A helical minibinder against a class IV adenylate cyclase

The target is a class IV adenylate cyclase from Bacteroidota, possibly a single domain of it: MQEIEVKILEIDRDEIEKKLLALGAEKYFEGEMRAVYYDAADGHIHQQGDALRLRKEGSKTVLTYKRAISRQGAKIMEECETEVASMENMQQILSLLGFKPLKETRKFRTSYLLEGCSVVIDEYTGALAHIPPFIEVEATELGRMQAVVKRLGYTPEACKSWSTYELVQHYQKN

The starting binder is 75 residues long: MKEEKIKKLKELRKQLVEVMMAFSNLMLLVLWYMHEEGASDEEIEEVQNIFEEIKSELNEIDNYLFDKIIELENQ

Modelled complex:
């Protein structure tokens, strides 16, 4: 088992935070996250299934390249990332190299550690503000994830194993 | 017309995303059941990898549909 992440949708932030604190969870991050995704003029990064992202995470700015690797028909995602000192300067560097911003996401994240799991509360703002608050539970072992989910009062049916793209699609159906 | 073909392709992509989302939820339920029934971590990881391989193939179908939209938009 590598890593498992589930989303639980349409939560009440105050209720969940109160429950997390009552269970002894330790907050380790709270702040705005602003991500800008880039591609070359010909769109080849997206076409390859890759992603180039510059994300401000509170006081940190991180440049990430997510690389899709095909291996015997399977797609595996590799990440290469590093901190950069200035979001503004990195944006200018990307522009001078010929990359263009495609989309920007903004969310407020509050992160907790509970019983070896990461439990984060995400609240989108800006263009995605119509998405209700949700939590993510991330664990390296399924049993730990299940225990935390149950202690938060949820069942397996409430858990969604969706990417951000799939989450966005769910809330933009006509 | 070209616009009608593009609209159809976009609708097919929406349906494909819905399939992939349902497939991911099924994976989670299967893995949850396996763990409750005492499957080892290795058995669970093996099944998870099979699900992920299948989802990757579904994504390649989505890429094909996207490429067709781009071809039409460039005509």
């Amino acid at each position: 088992m590598q890593e498992i992440e589930v989303k639980i949708l349409e939560i009440d932030r105050d209720e969940i935070e109160k429950k997390l604190l009552a269970l002894g969870a330790e907050k380790y991050f709270e702040g705005e996250m602003r991500a800008v995704y880039y591609d070359a003029a010909d769109g080849h990064i997206h076409q390859q299934g890759d992603a180039l992202r510059l994300r401000k995470e509170g006081s940190k700015t991180v440049l990430t390249y997510k690389r899709a690797i095909s291996r015997q028909g399977a797609k595996i995602m590799e990440e290469c990332e590093t901190e950069v000192a200035s979001m503004e300067n990195m944006q200018q560097i990307l522009s001078l190299l010929g990359f263009k911003p495609l989309k920007e996401t903004r969310k407020f994240r509050t992160s907790y550690l509970l019983e070896g799991c990461s439990v984060v509360i995400d609240e989108y703002t800006g263009a995605l503000a119509h998405i209700p608050p949700f939590i993510e539970v991330e664990a390296t072992e399924l049993g730990r994830m299940q225990a935390v989910v149950k202690r938060l009062g949820y069942t397996p049916e409430a858990c969604k194993s969706w990417s951000t793209y799939e989450l966005v699609q769910h809330y933009q159906k006509n | 017309m070209k616009e009608e073909k593009i609209k159809k392709l976009k609708e097919l992509r929406k349906q494909l995303v819905e399939v992939m989302m349902a497939f991911s939820n099924l994976m989670l339920l299967v893995l949850w059941y396996m763990h409750e029934e005492g499957a080892s971590d290795e058995e669970i990881e093996e099944v998870q990898n099979i699900f992920e391989e299948i989802k990757s193939e579904l994504n390649e179908i989505d890429n094909y549909l996207f490429d067709k939209i781009i071809e039409l938009e460039n005509q």

The binder's first helix lies along the target from L142 to H170, with binder W32 set among target M145, Q146, V149, K150 and P156. Its second helix reaches the target's L142, A74, K75 and H46. Every structure and outcome here comes from computer prediction, with nothing measured at the bench. Substitutions are always in the binder, and each mutant is compared with the running best, initially the starting design.

We begin with N25S and N59E, which together are predicted to leave binding about the same. Serine gives up the hydrogen bond from N25 to the target's W162, while E59 forms a salt bridge with target K75. A loss and a gain may be cancelling, and neither substitution is kept.

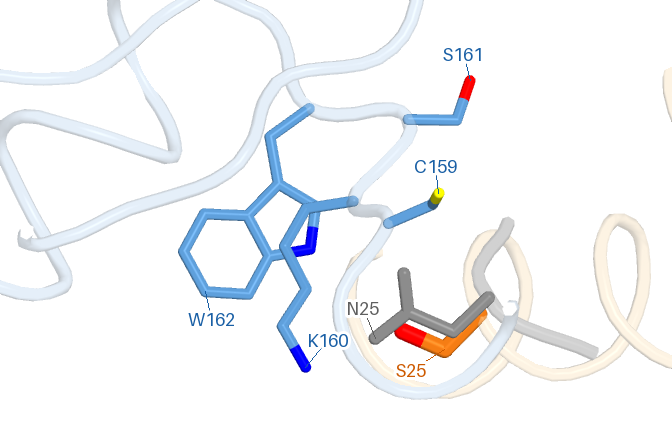
N25S near target K160, S161 and W162, with the old side chain in gray, the new one in orange and target residues in blue. These views use one predicted model apiece and draw its polar contacts as dashes; a bond that most other predictions lack is treated as absent in the text.

M20Q with L28Q is predicted to be tolerated, without benefit. Position 20 only grazes the target's E166 either way. L28 rests against target V6 and C159, whereas glutamine hydrogen-bonds to the backbone of P156 and C159, apparently an even trade.

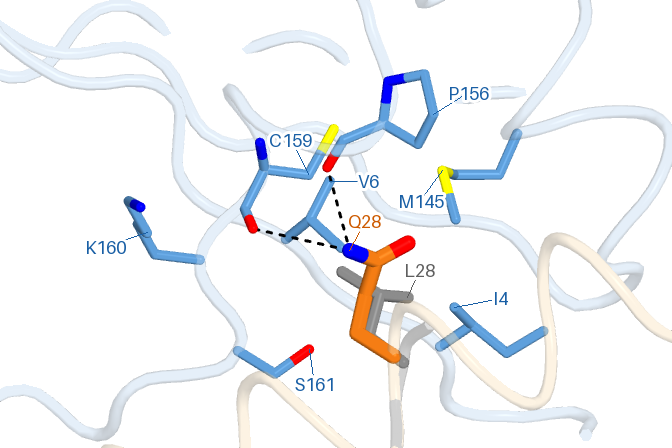
L28Q among target V6, P156, C159 and S161.

E45Q makes no real difference to predicted binding. Both side chains merely brush the target's Q2, so removing this second-helix charge has little to act on.

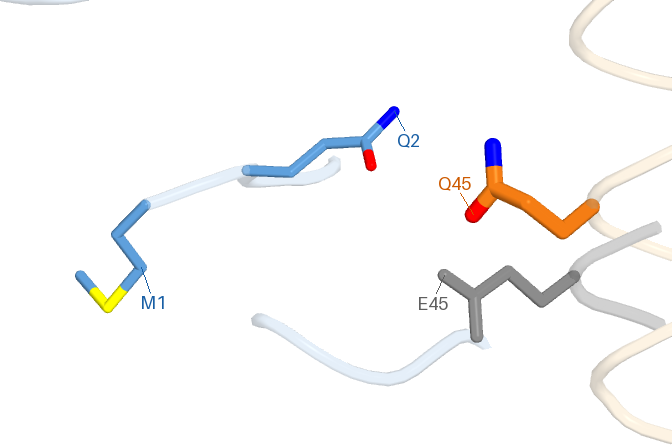
E45Q beside target M1 and Q2.

E18Q is likewise predicted to be neutral. Neither side chain at this first-helix position makes lasting contact with the target.

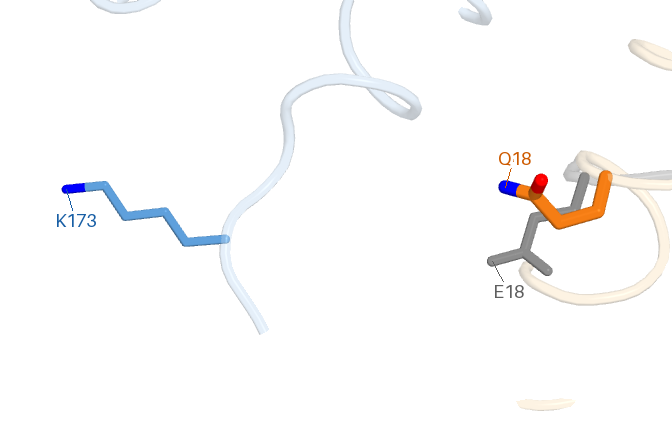
E18Q with target K173.

With S24F, predicted binding holds steady. Serine lies against the target's S161, and the ring extends that contact to W162 and E166. Binder N25 loses its packing against W162, however, which may offset the gain.

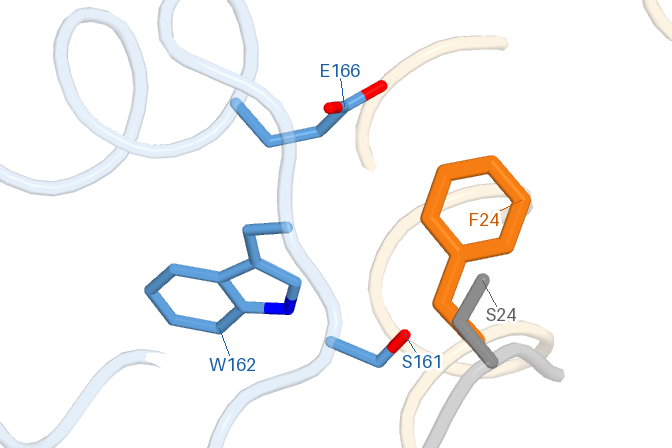
S24F beside target S161, W162 and E166.

E45D is predicted to have little effect. The shorter acid loses a faint contact with the target's Q2, which seems dispensable. The starting design remains the running best.

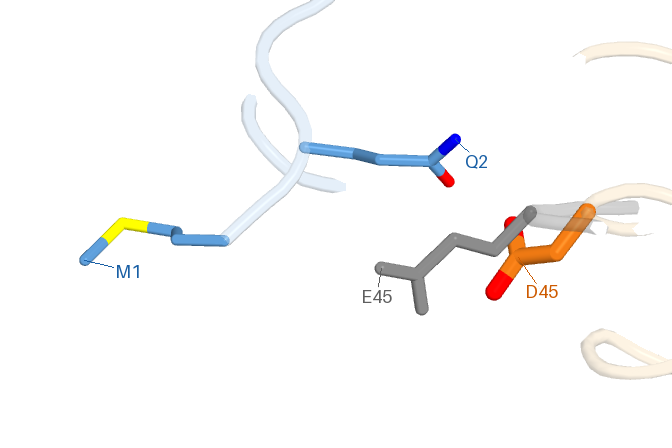
E45D near target M1 and Q2.

Combining M21F, S24E and D67N is predicted to weaken binding severely. Beforehand, M21 sits against the target's W162, E166 and H170, S24 against S161, and D67 at the edge of Q47. The mutant cannot be placed reliably, so we have no new contacts to read. A rigid ring at 21 or an acid near target E166 could be responsible, but neither is isolated.

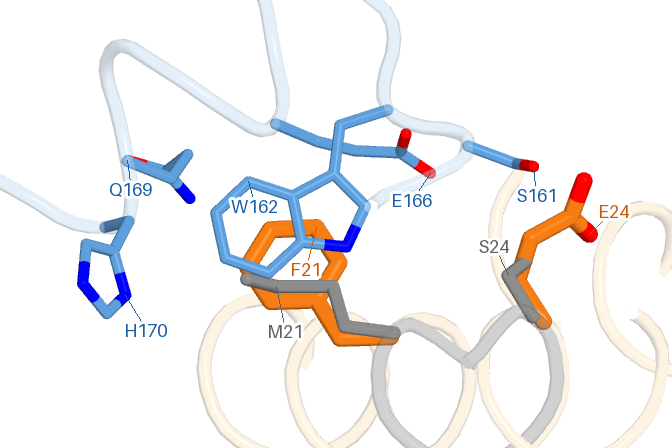
M21F and S24E with target S161, W162, E166 and H170.

F66N is predicted to be tolerated, though it is not kept. The ring's contact with the target's H46 disappears and asparagine offers no replacement, suggesting that this contact contributes little.

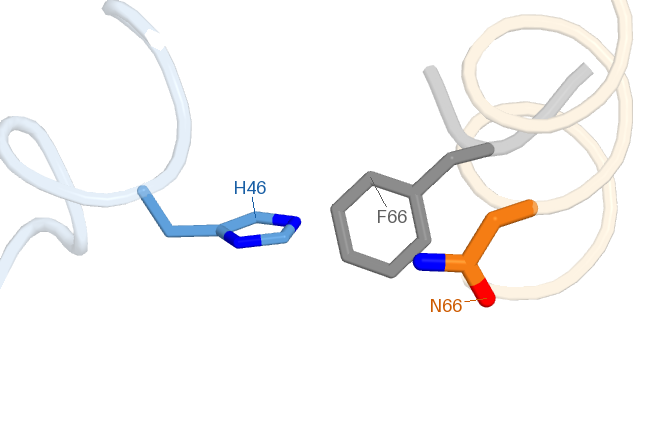
F66N beside target H46.

M20L, M21Q and I70F together are predicted to strengthen binding, and all three enter the running best. L20 settles against the target's E166, which methionine only skimmed. Q21 gives up target H170 but stays against W162 and E166 and adds backbone hydrogen bonds with them, something its amide may help to arrange. On the second helix, F70 reaches target D42 and G43, where isoleucine had no stable contact. Binder R13 also gains a hydrogen bond to target Y165. We cannot divide the credit among the three.

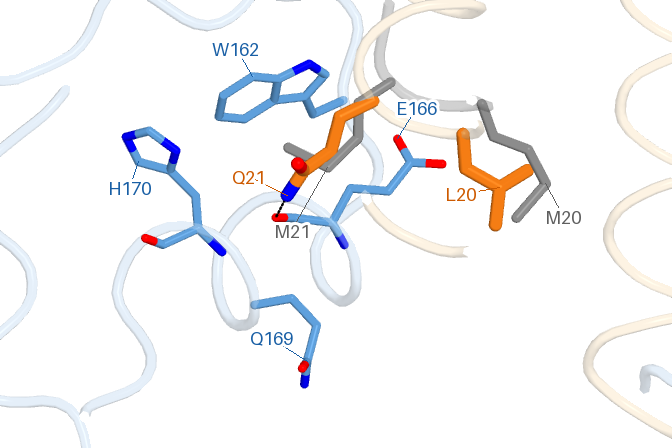
M21Q and M20L beside target W162, E166, Q169 and H170.

N59E, now on its own, is predicted to be advantageous and is carried forward. N59 has no lasting partner in this background, and the glutamate lies near the target's E166, a like charge that should repel it. The contacts do not explain the gain.

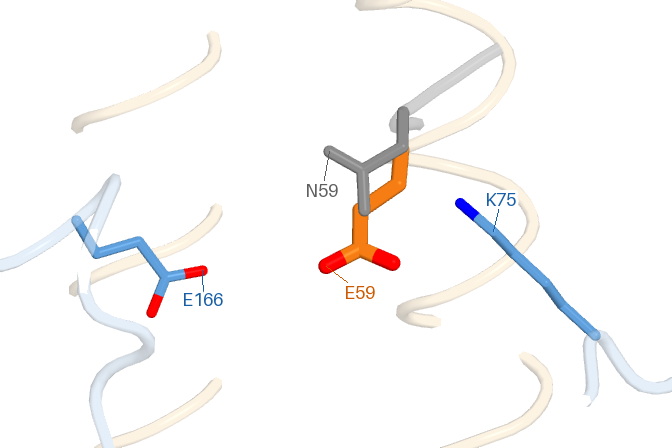
N59E with target K75 and E166.

The combination of L20M, E52L and F70I leaves predicted binding roughly unchanged and is set aside. M20 only grazes the target's Y165 and E166, I70 loses D42 and G43, and position 52 stays at the fringe of Q2. Since this undoes two of the earlier three substitutions at little cost, Q21 may be the important one, although E52L and E59 complicate the comparison.

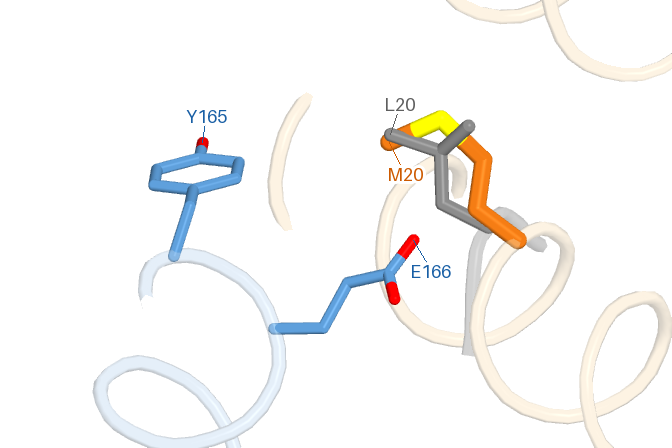
L20M near target Y165 and E166.

E45Q, tried in this newer background, is predicted to be neutral. Glutamine hydrogen-bonds to the target's Q2, where glutamate has no steady partner, but a bond at the rim may be worth little more than one to water. The running best keeps E45.

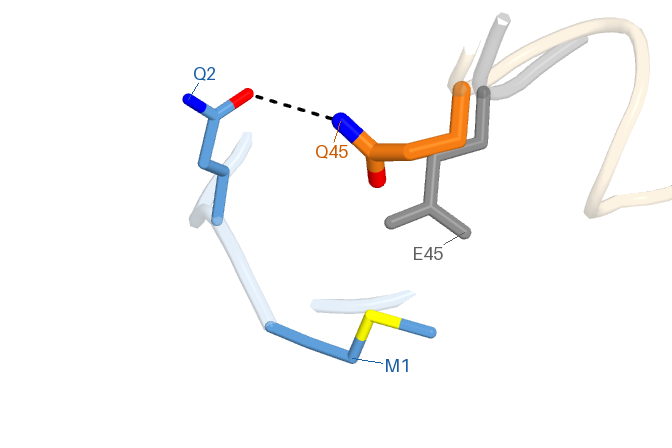
E45Q next to target M1 and Q2.

L29R is predicted neither to strengthen nor to weaken binding, so leucine stays. Arginine replaces a nonpolar contact with the target's P156 by a hydrogen bond to its backbone. Binder L28 and W32 gain some packing, but W32 loses its backbone hydrogen bond with target Q146 and binder E36 its salt bridge with target K150. The changes appear to balance.

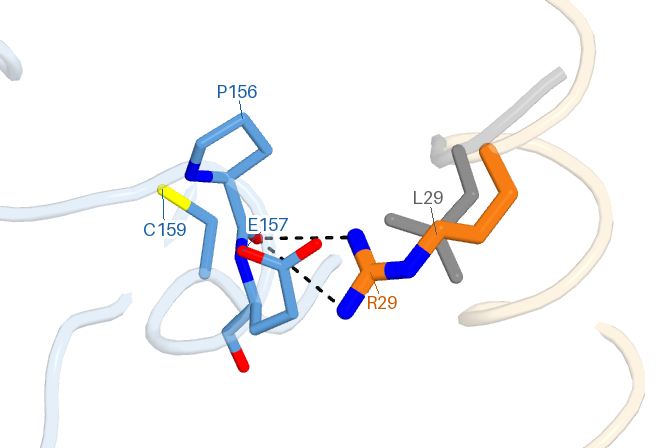
L29R beside target P156, E157 and C159.

Together, L28P, I44Y and F66L are predicted to be highly damaging. Y44 and L66 keep their contacts with the target's L142 and H46. P28, however, leaves target V6 and C159 for S161, and binder W32 loses its contact with target M145 and its hydrogen bond with Q146. Proline is the likeliest suspect, since it disrupts a helix backbone as the tolerated glutamine does not, but it is not tested alone.

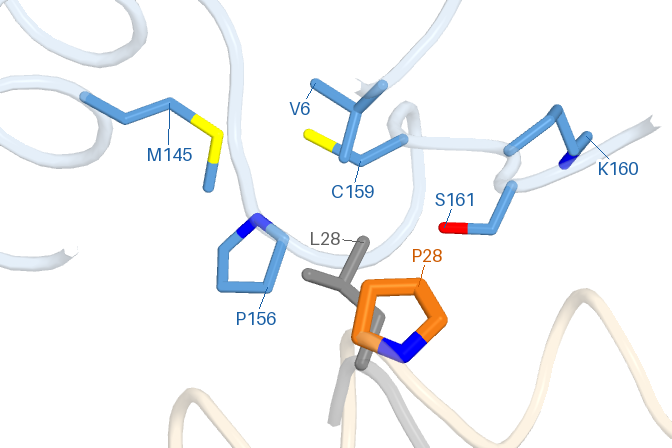
L28P among target V6, M145, C159 and S161.

V17T is predicted to weaken binding, and valine is retained. V17 nestles against the target's Y165, E166 and Q169, whereas threonine holds only Q169, and binder L20 slips off E166 as well. The two side chains have nearly the same shape, so the cost probably comes from putting a hydroxyl where a methyl group fits.

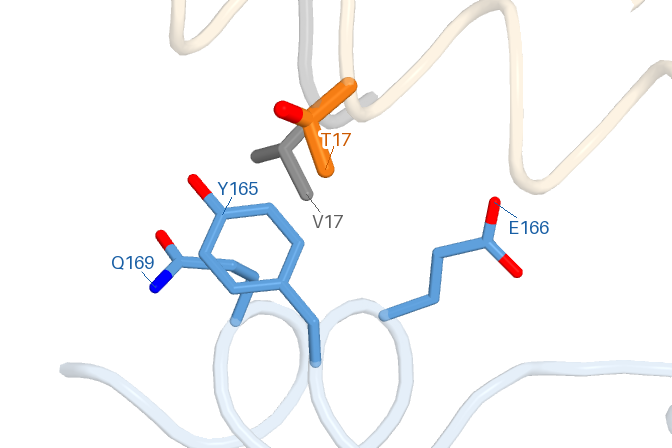
V17T beside target Y165, E166 and Q169.

S24G is predicted to strengthen binding and joins the running best. By this stage serine hydrogen-bonds to the target's E166 and the backbone of S161, while glycine hardly reaches S161. Binder N25 and W32 also lose some packing, so the contacts offer no explanation. Nor can we simply say that the site is cramped, because phenylalanine was tolerated in the starting design.

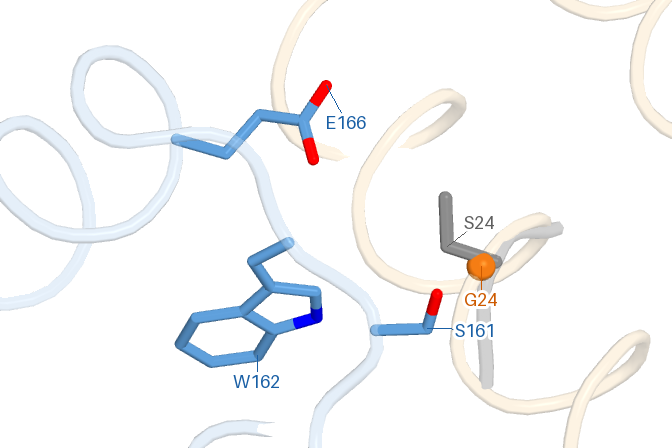
S24G near target S161, W162 and E166.

For E45M, E53D and F70Y together, predicted binding stays level, and none is adopted. M45 and D53 only brush the target's Q2 and A74, respectively. Tyrosine trades the phenylalanine's packing against target D42 and G43 for a hydrogen bond to the backbone of A41, seemingly a fair exchange.

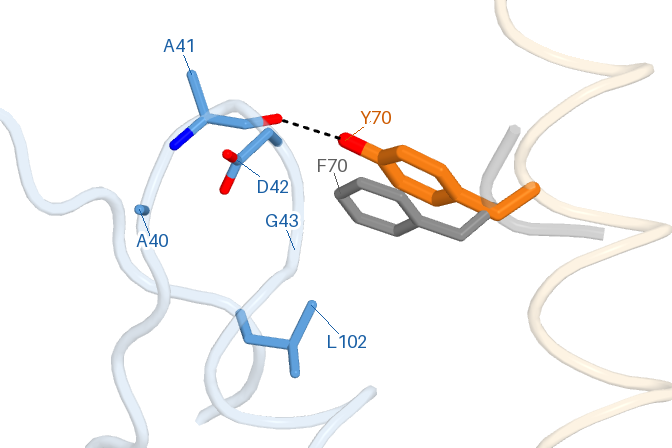
F70Y beside target A41, D42 and G43.

N63Q with D67N is predicted to be advantageous, and both are kept. N63 only skims the target's K75, but the longer glutamine hydrogen-bonds to the backbone of H46. D67 lies just short of target H46 and Q47, whereas asparagine rests against Q47 and hydrogen-bonds to its backbone. Binder F70 now meets Q47 too. Amides can donate hydrogen bonds to backbone carbonyls, as a charged aspartate cannot, which may explain the pair's gain. D67N also appeared in the severely weakened triple mutant, so that loss more likely involved its companions.

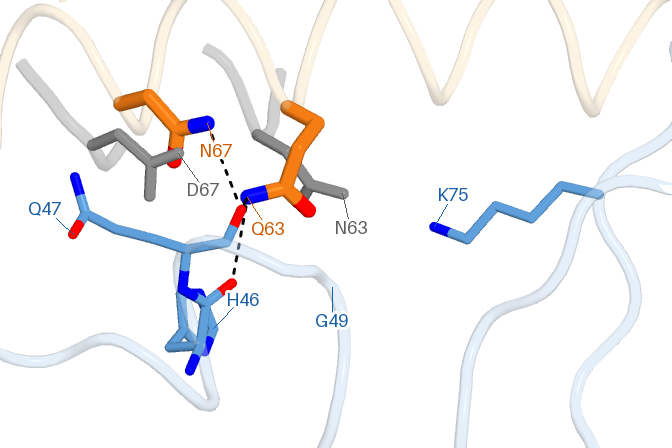
N63Q and D67N with target H46, Q47 and K75.

This is the best design overall, carrying M20L, M21Q, S24G, N59E, N63Q, D67N and I70F. Its modelled interface is confident, and it is predicted to bind much more strongly than the starting design.

Its sequence is: MKEEKIKKLKELRKQLVEVLQAFGNLMLLVLWYMHEEGASDEEIEEVQNIFEEIKSELEEIDQYLFNKIFELENQ

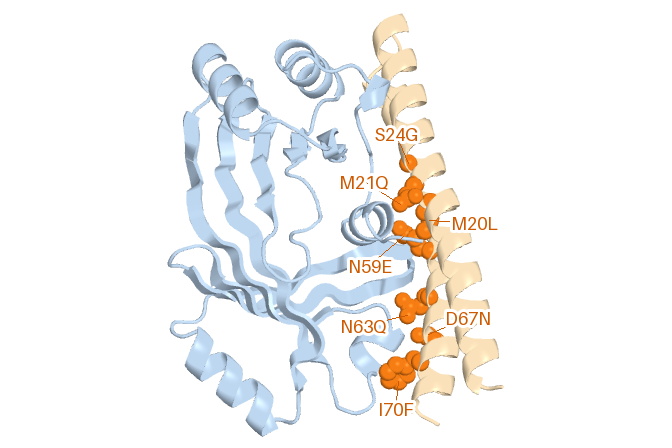
The final complex, with the target in pale blue, the binder in pale orange and side chains that differ from the start as orange spheres.

So what does this target want? On the binder's first helix, the predictions favor nonpolar valine at 17 against target Y165 and Q169, and glutamine at 21, introduced alongside L20, against target W162 and E166. Binder W32, H35 and E36 hold the target's L142 to K150 stretch through aromatic packing, hydrogen bonds and a salt bridge, though none of them was varied. Positions 28 and 29 accept leucine or the long polar side chains that reach the target's backbone. Glycine at 24 and glutamate at 59 are favored for reasons the contacts do not reveal.

On the second helix, the predictions favor neutral amides at 63 and 67, facing the backbone of target H46 and Q47, while positions 45, 66 and 70 appear permissive, as does 18 on the first. They argue against threonine at 17 and, less certainly because these came in groups, against proline at 28, tyrosine at 44, and phenylalanine at 21 paired with glutamate at 24.